# A nanobody against the helical face of a GntR-type protein

How can a binder cover a greasy patch while satisfying the charges around it? That is the problem posed by this HTH gntR-type domain-containing protein from Oscillospiraceae. The site lies on helices that display leucine, methionine, isoleucine and aromatic side chains among acidic and basic ones. Burying the nonpolar groups is generally favorable, but stripping water from a charge is costly unless a partner takes its place.

Target sequence: MEYYSAEPRNDSTWGKSSSLHVYQMLRGSILTQKLAPGTRLTETAVAKDLCVSLTPVRQAFSMLATQGLLAVFPYRGTFVTILTKEYANDIISIRKVLEPLACDLAFEHLTPADADYLYLQCEMADIKAKSGNILASIDYDIRFHEFFFEKSNNALLLQVWDTMKNRVAFFQAGTKHIITSKVPLLVNRHGEMIRAVRQMDREALLAAMIAHLEITMCNAKLPSAREISYL

Starting nanobody sequence: QVQLVESGGGLVQAGGSLRLSCTASGRISSLTYIAWFRQAPGKEREFLATVDLDDDETYYMDSVKGRFTISRDKGKNTVYLQMDSLKPEDTAVYYCTAWNYKDPDDFYWGQGTQVTVSS

Co-folded model of the target and the binder:
């Protein structure tokens, strides 16, 4: 019923921009939990609510399903994905391979000044979270990790990250909404990685990224797949 | 391709005020934020406050909140830091920085301006 609004007007003709607009509104609604986990969605209801045709809604549903934000069950319907311990573990296990690799490859292109950029991503994420702008907070957190993929000089590795980053955003949104108060500041949780970059210490950076990912999973209090039901 | 110039530093008594300026020139259209840092002798650089250049929203660290205020003159491409109720621990070199949060290579520093607060 209530959807996230991006505010920017659409200057394009109908077609691509309508599909992207629907996608962004639904994605924002899922990440802010205006559409709660496990909510059933139908293309016709969404099209009616947004005053758009079915075609852009189908395209948005397909993109969101491919990104793991919608769960599709033949003959039962389409639902907002529920973040379970099992799904979170799958996300983290992949990140524990990809992100240390990105850090290692990026190291050849890092300078101590990059620590200032990384620090500011964390401060802005914390600032946006404190102001209630959860989407912006998640985007800054994603930018922190994405930096190492961009600096890796490995275009294929960056493409692999692009396929994962909406799942990472979903993980971040799920954990931030479960922890409703006193979330540890992102600047503190990333502090060892920032320091390792400032000191140009490769081994410290790799160890800090792995430790960060392990602590992130340990702090997540999520239902098991056995505890949830899509209705 | 962006140059930042700070001015307005100096010596002031505790409890006094100063206004710092940061003027940007060059290819500034891609910048999304201007921020203030300071660095006291023997300490790491400390983030203080920032302004979002798209909507003029301002953000402050707790250490300066209520005492420092960012304002902007868009016509002069200048950001100000009004510093009130200054304390001796505010003594530092103050730096402005400007960046595009989506592009780490689009990140610039000014030369710094000294602020000294006497007790």
């Amino acid at each position: 019923m209530e959807y996230y609004s991006a505010e920017p007007r659409n200057d394009s003709t109908w077609g691509k921009s309508s599909s992207l607009h629907v996608y962004q509104m639904l994605r924002g609604s899922i990440l802010t939990q205006k559409l709660a986990p496990g909510t059933r969605l139908t293309e016709t209801a969404v099209a009616k609510d947004l005053c758009v045709s079915l075609t852009p809604v189908r395209q948005a549903f397909s993109m969101l399903a491919t990104q793991g934000l919608l769960a599709v069950f033949p003959y039962r319907g389409t639902f907002v994905t529920i973040l379970t311990k099992e799904y979170a573990n799958d996300i983290i296990s992949i990140r524990k391979v990809l992100e240390p690799l990105a850090c290692d490859l990026a190291f050849e292109h890092l300078t101590p000044a990059d620590a200032d950029y990384l620090y500011l991503q964390c401060e802005m994420a914390d600032i946006k979270a404190k102001s209630g702008n959860i989407l912006a907070s998640i985007d800054y957190d994603i930018r922190f990790h994405e930096f190492f993929f961009e600096k890796s000089n490995n275009a294929l590795l960056l493409q692999v990250w692009d396929t994962m980053k909406n799942r990472v955003a979903f993980f971040q949104a799920g954990t931030k909404h479960i922890i409703t108060s006193k979330v540890p500041l992102l600047v503190n949780r990333h502090g060892e990685m920032i320091r390792a970059v400032r000191q140009m210490d490769r081994e410290a950076l790799l160890a800090a990224m792995i430790a960060h990912l392990e602590i992130t999973m340990c702090n997540a209090k999520l239902p098991s797949a056995r505890e949830i039901s899509y209705l | 391709q962006v140059q930042l110039v700070e001015s307005g530093g100096g010596l002031v008594q505790a409890g006094g005020s100063l206004r710092l300026s940061c003027t940007a020139s060059g290819r500034i259209s891609s910048l999304t934020y201007i921020a203030w840092f300071r660095q006291a002798p023997g300490k790491e650089r400390e983030f203080l406050a920032t302004v979002d250049l798209d909507d003029d929203e301002t953000y402050y660290m707790d250490s300066v909140k209520g005492r420092f205020t960012i304002s902007r003159d868009k016509g002069k491409n200048t950001v100000y830091l009004q510093m009130d109720s200054l304390k001796p621990e505010d003594t530092a070199v103050y730096y402005c920085t400007a960046w595009n949060y989506k592009d780490p290579d689009d990140f610039y520093w000014g030369q710094g301006t000294q602020v000294t607060v006497s007790s």

Residues are numbered sequentially along each chain, with no antibody numbering scheme. All structures and binding effects here come from computation, and none should be taken as a laboratory result. Each mutant is made from and compared with the best design so far, called the reference.

In the starting model, the nanobody uses all three CDR loops and part of its framework. Its framework residues Phe37 and Phe47 both touch target Leu120, and its Arg45 forms a salt bridge with target Asp116.

## The aromatic residues of CDR2 and CDR3

Does Y59M+Y101I affect how the nanobody binds the target? It seems to: predicted binding weakens sharply. In the reference, binder Tyr59 lies against target Met124 and Ile127 and hydrogen-bonds to Lys128. Binder Tyr101 rests on target Tyr140, while its backbone hydrogen-bonds to target Tyr117. The mutant cannot be placed reliably on the target, so its contacts are unknown. Two rings are removed together, and neither replacement can be blamed alone.

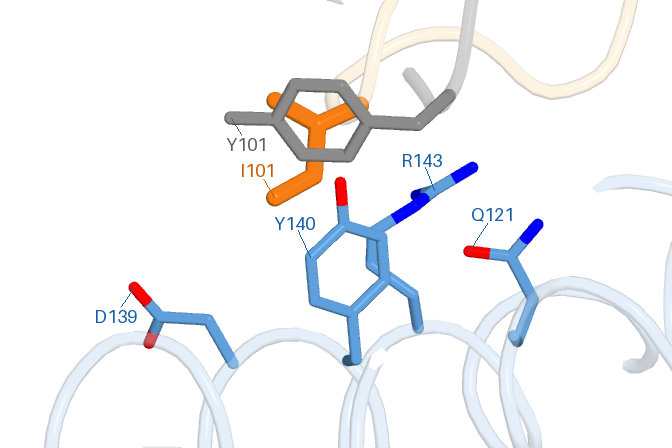
Y101I is shown near target Gln121, Asp139, Tyr140 and Arg143, with the old side chain in gray, the new one in orange and target residues in blue. Throughout, dashed lines are the polar contacts of just the one model drawn; the discussion ignores those that don't recur across predictions.

What's the binding verdict on E57W+W99M? Unfavorable: much weaker binding is predicted. Binder Glu57 has no lasting contact with the target, whereas binder Trp99 covers target Leu120 and Met124. No dependable bound arrangement emerges for the mutant. A thin, flexible methionine may cover that nonpolar surface less well than a broad indole, although the added bulk at position 57 could also contribute.

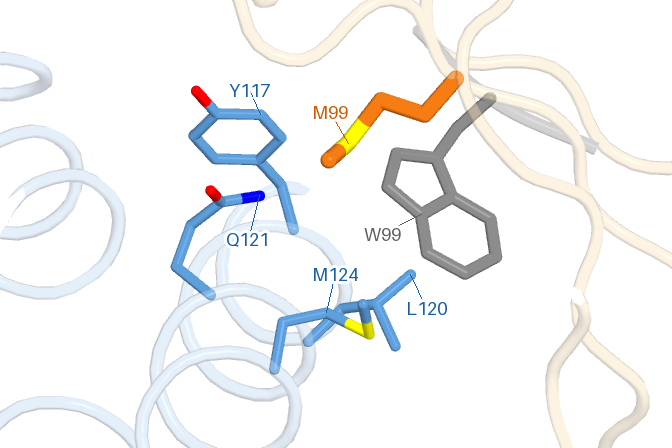
W99M is shown beside target Tyr117, Leu120, Gln121 and Met124.

## Along the CDR3 loop

Would the W99G+P104D mutant bind the target less well than the reference? Yes, it is expected to bind less well. It gives up the Trp99 ring along with binder Pro104, which nestles against target Tyr117 and Phe147. Its position on the target is uncertain. Glycine could leave a gap, and aspartate could bring a charge against aromatic rings, but these effects cannot be separated.

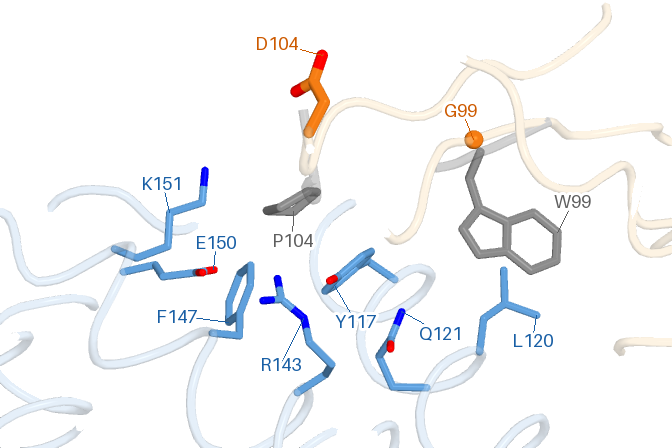
W99G+P104D is laid onto the reference's pose, near target Tyr117, Leu120, Phe147 and Lys151.

Does P104W turn this nanobody into a better or a worse binder? A far worse one, according to the prediction. The compact proline sits against two target rings, while the tryptophan mutant has no convincing fit. Tryptophan may be too large for the space, or the loop may rely on proline's restricted backbone to hold its shape.

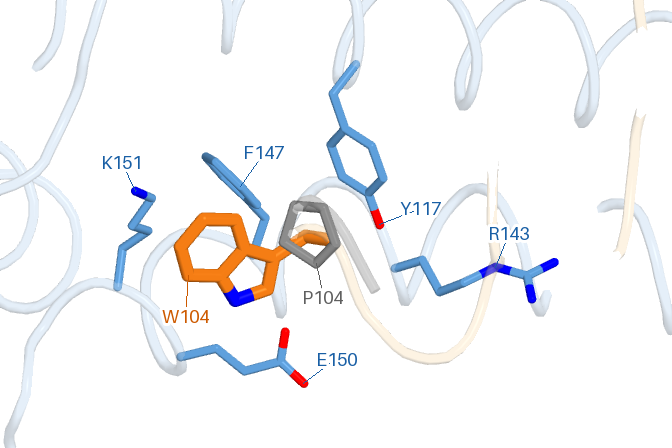
P104W is shown with target Tyr117, Arg143, Phe147, Glu150 and Lys151.

Hypothetically, would D105L make binding worse or better? Much worse, as modelled. Binder Asp105 forms a salt bridge with target Lys151, which leucine cannot reproduce. The mutant's contacts are unresolved, but the likely lesson is that this edge of the site prefers a complementary charge to extra nonpolar surface.

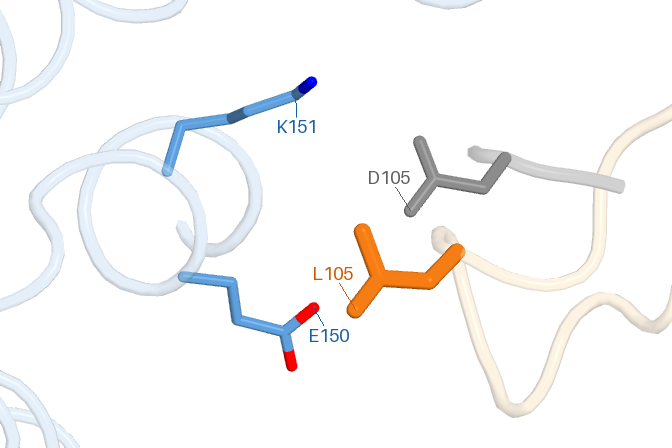
D105L is shown next to target Glu150 and Lys151.

## The tyrosines of the three loops

Does Y59L change how the nanobody binds? Apparently so: computed binding weakens greatly. Leucine could in principle touch target Met124 and Ile127 as the tyrosine does, but it is shorter and offers no hydroxyl to target Lys128. With no trustworthy model of the mutant complex, we can only infer that the ring's reach, its hydrogen bond or both matter.

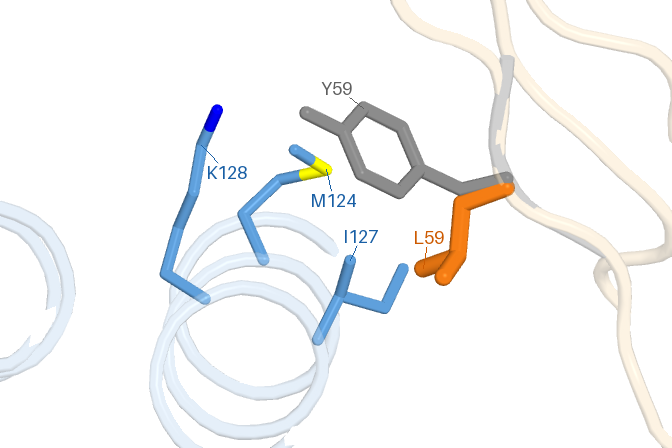
Y59L is laid onto the reference's pose, beside target Met124, Ile127 and Lys128.

What's the verdict on Y101S? Unfavorable: predicted binding is far weaker. Serine retains the backbone atoms through which binder Tyr101 bonds to target Tyr117, but has little surface to lay against target Tyr140. The mutant finds no clear placement, and lost side-chain packing is a plausible cause.

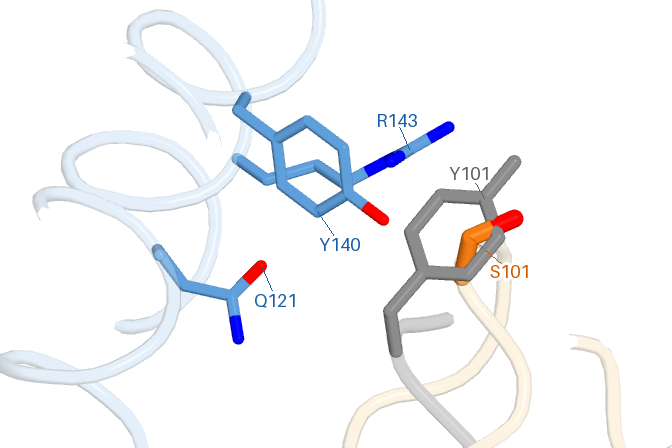
Y101S is shown near target Gln121, Tyr140 and Arg143.

Would the Y33F mutant bind less well than the reference? Yes, much less well in the prediction. Binder Tyr33, in CDR1, contacts target Met124 and Tyr140 and also hydrogen-bonds to the latter. Phenylalanine lacks only the hydroxyl, yet the complex can no longer be modelled with confidence. This suggests that the hydrogen bond matters, perhaps by holding the ring in position.

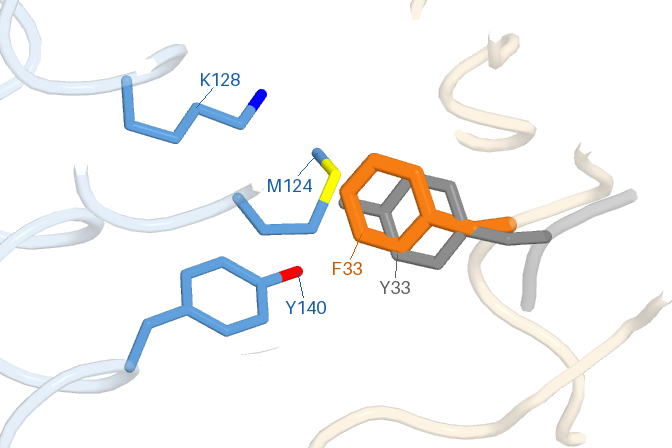
Y33F is shown with target Met124, Lys128 and Tyr140.

Does Y101T make for a better or a worse binder? A much worse binder is predicted. Threonine has one more methyl group than serine, but remains small and polar. Its contacts cannot be established, though it too probably supplies too little nonpolar surface to replace binder Tyr101 against target Tyr140.

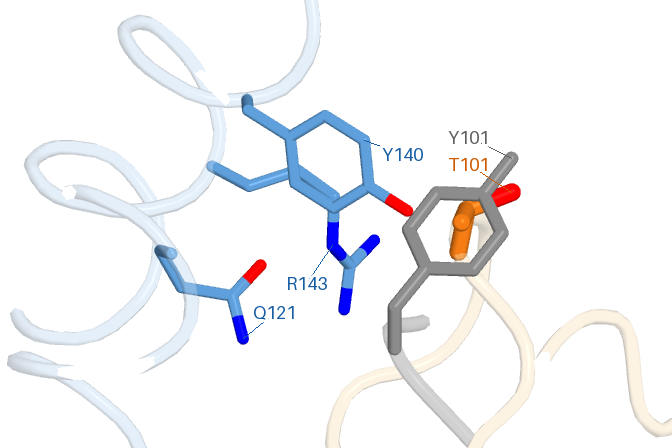
Y101T is shown beside target Gln121, Tyr140 and Arg143.

## The loops facing target Met124 and Arg143

Would W99M+D103F make the nanobody worse at binding, or better? Worse, by the computation. Binder Asp103 only grazes target Tyr117 and Arg143, and the mutant complex is too uncertain to show whether phenylalanine does more. Every mutant that takes binder Trp99 away from target Leu120 and Met124 has lost ground. That points to a role for the indole, although each also carries a second replacement.

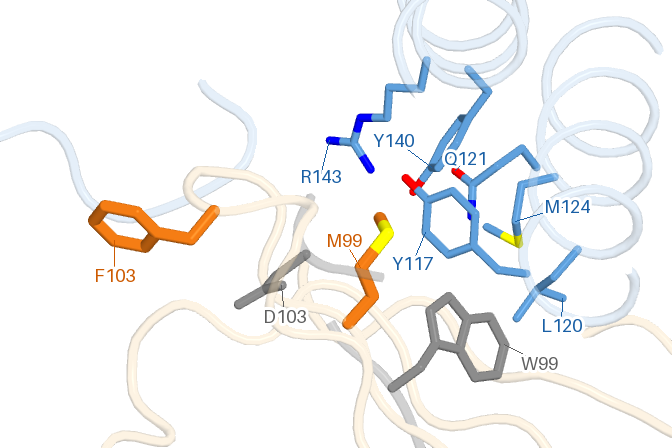
W99M+D103F is shown among target Tyr117, Leu120, Met124, Tyr140 and Arg143.

Can you tell whether Y59D+Y101H affects binding? It seems to: modelled binding falls steeply. Aspartate might seem a partner for target Lys128, but it is short and poorly suited to target Met124 and Ile127, where binder Tyr59 lies. Histidine offers target Tyr140 a smaller, more polar ring than tyrosine does. No reliable complex is available to test either idea, and the starting design remains the reference.

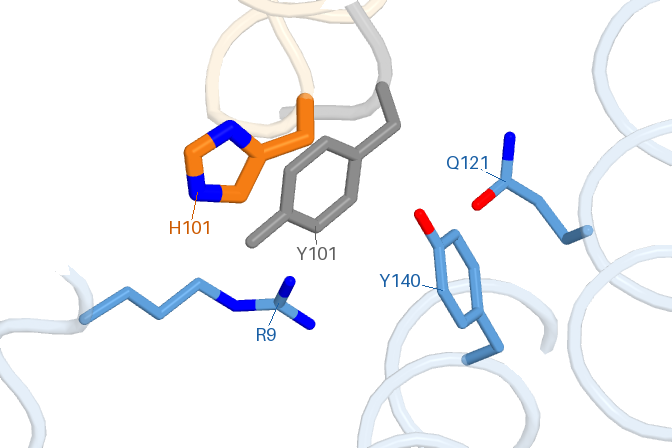
Y101H is shown with target Arg9, Gln121 and Tyr140.

## The base of CDR3

What's the binding verdict on F107L? Favorable: stronger binding is predicted. Binder Phe107 touches target Asp116 and Leu120, and leucine keeps both contacts while adding target Tyr117. Nearby, binder Trp109 gains a hydrogen bond to target Asp116. Elsewhere, binder Tyr59 loses its contact with target Met124, as does binder Met61 with target Glu123. The smaller, branched side chain may let this end of the loop settle more snugly against the helix. F107L is carried forward into the reference.

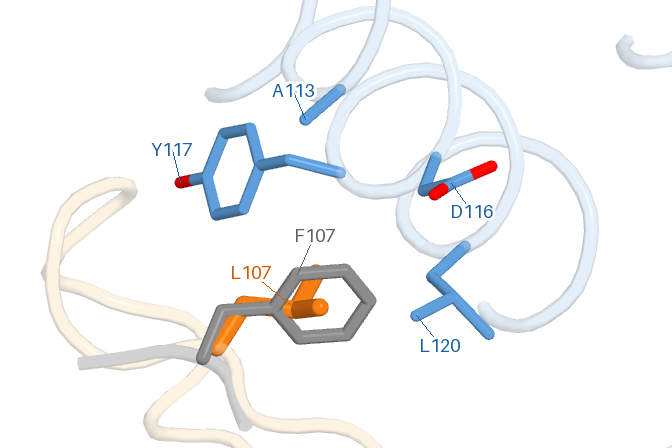
F107L is shown beside target Ala113, Asp116, Tyr117 and Leu120.

## CDR2 and the middle of CDR3

Would the D54N mutant bind less well than this reference? No, it is predicted to bind better. Neither aspartate nor asparagine at this CDR2 position makes a steady contact with the target. The replacement removes a negative charge, but the contacts do not explain the gain. The reference now carries F107L+D54N.

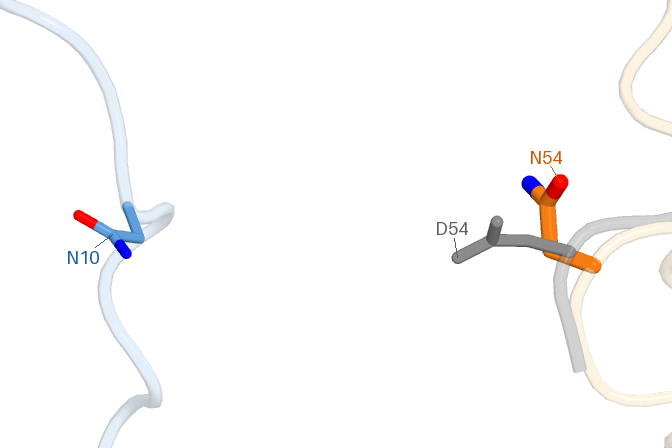
D54N is shown with target Asn10.

Does Y101I+K102R yield a better or a worse binder? A better one, as modelled. In the current reference, binder Tyr101 leans on target Tyr140 and makes backbone hydrogen bonds to target Tyr117 and Gln121. Isoleucine preserves these and adds packing against target Gln121 and Met124. Binder Lys102 simply rests against target Arg143, whereas arginine makes a backbone hydrogen bond to it and a salt bridge with target Asp139.

Other contacts shift too. Binder Thr50 now touches target Met124, and binder Asp52 pairs with target Lys128. Binder Arg45 loses its salt bridge with target Asp116, but is also relieved of a nearby like charge, target Arg198.

Better packing and charge pairing plausibly explain the gain, though neither replacement is tested alone. Y101I also appears in the much weaker Y59M+Y101I mutant, so that loss may reflect the removal of Tyr59 or the different surrounding sequence. Both Y101I and K102R are kept.

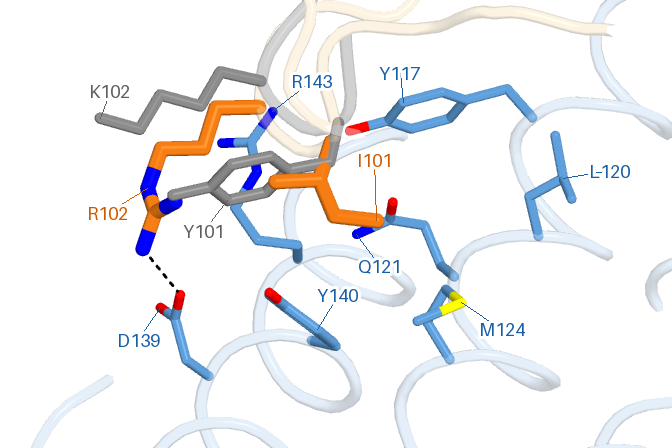
Y101I+K102R is shown among target Tyr117, Gln121, Met124, Asp139, Tyr140 and Arg143.

## The whole interface

The best design overall is D54N+Y101I+K102R+F107L. It is predicted to bind far better than the starting nanobody, and its interface is modelled with confidence.

Final sequence: QVQLVESGGGLVQAGGSLRLSCTASGRISSLTYIAWFRQAPGKEREFLATVDLNDDETYYMDSVKGRFTISRDKGKNTVYLQMDSLKPEDTAVYYCTAWNIRDPDDLYWGQGTQVTVSS

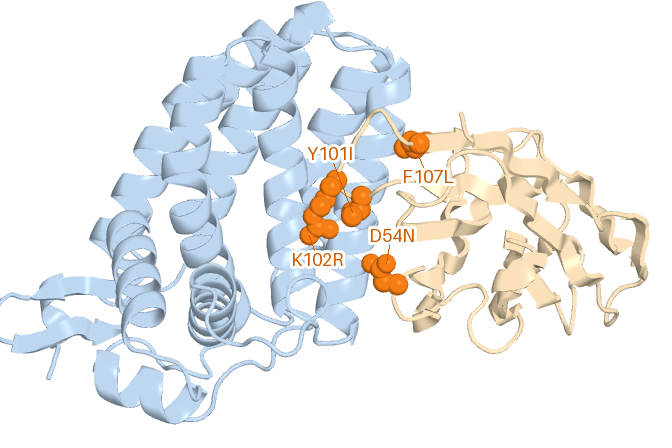
The final complex is shown with the target in pale blue, the binder in pale orange and the side chains that differ from the start as orange spheres.

Over target Leu120, Met124 and Ile127, the predictions favor broad nonpolar cover. Binder Trp99 supplies it along with framework Phe37 and Phe47, although the two phenylalanines are never varied. Compact side chains suit the neighboring positions: proline at 104, leucine at 107 and, in the company of Arg102, isoleucine at 101.

Around that core, the predictions favor matched polar partners. Binder Tyr33 and Tyr59 combine packing with hydrogen bonds to target Tyr140 and Lys128, respectively. Binder Asp105 pairs with target Lys151, binder Arg102 with target Asp139, and binder Asp52 with target Lys128. Asparagine is preferred to aspartate at binder position 54, for no evident structural reason.

In the binder, the predictions argue against removing the Tyr33 hydroxyl, giving up the ring at 59 or probably at 99, placing small polar residues at 101, putting a bulky ring at 104, or trading the charge at 105 for a nonpolar side chain.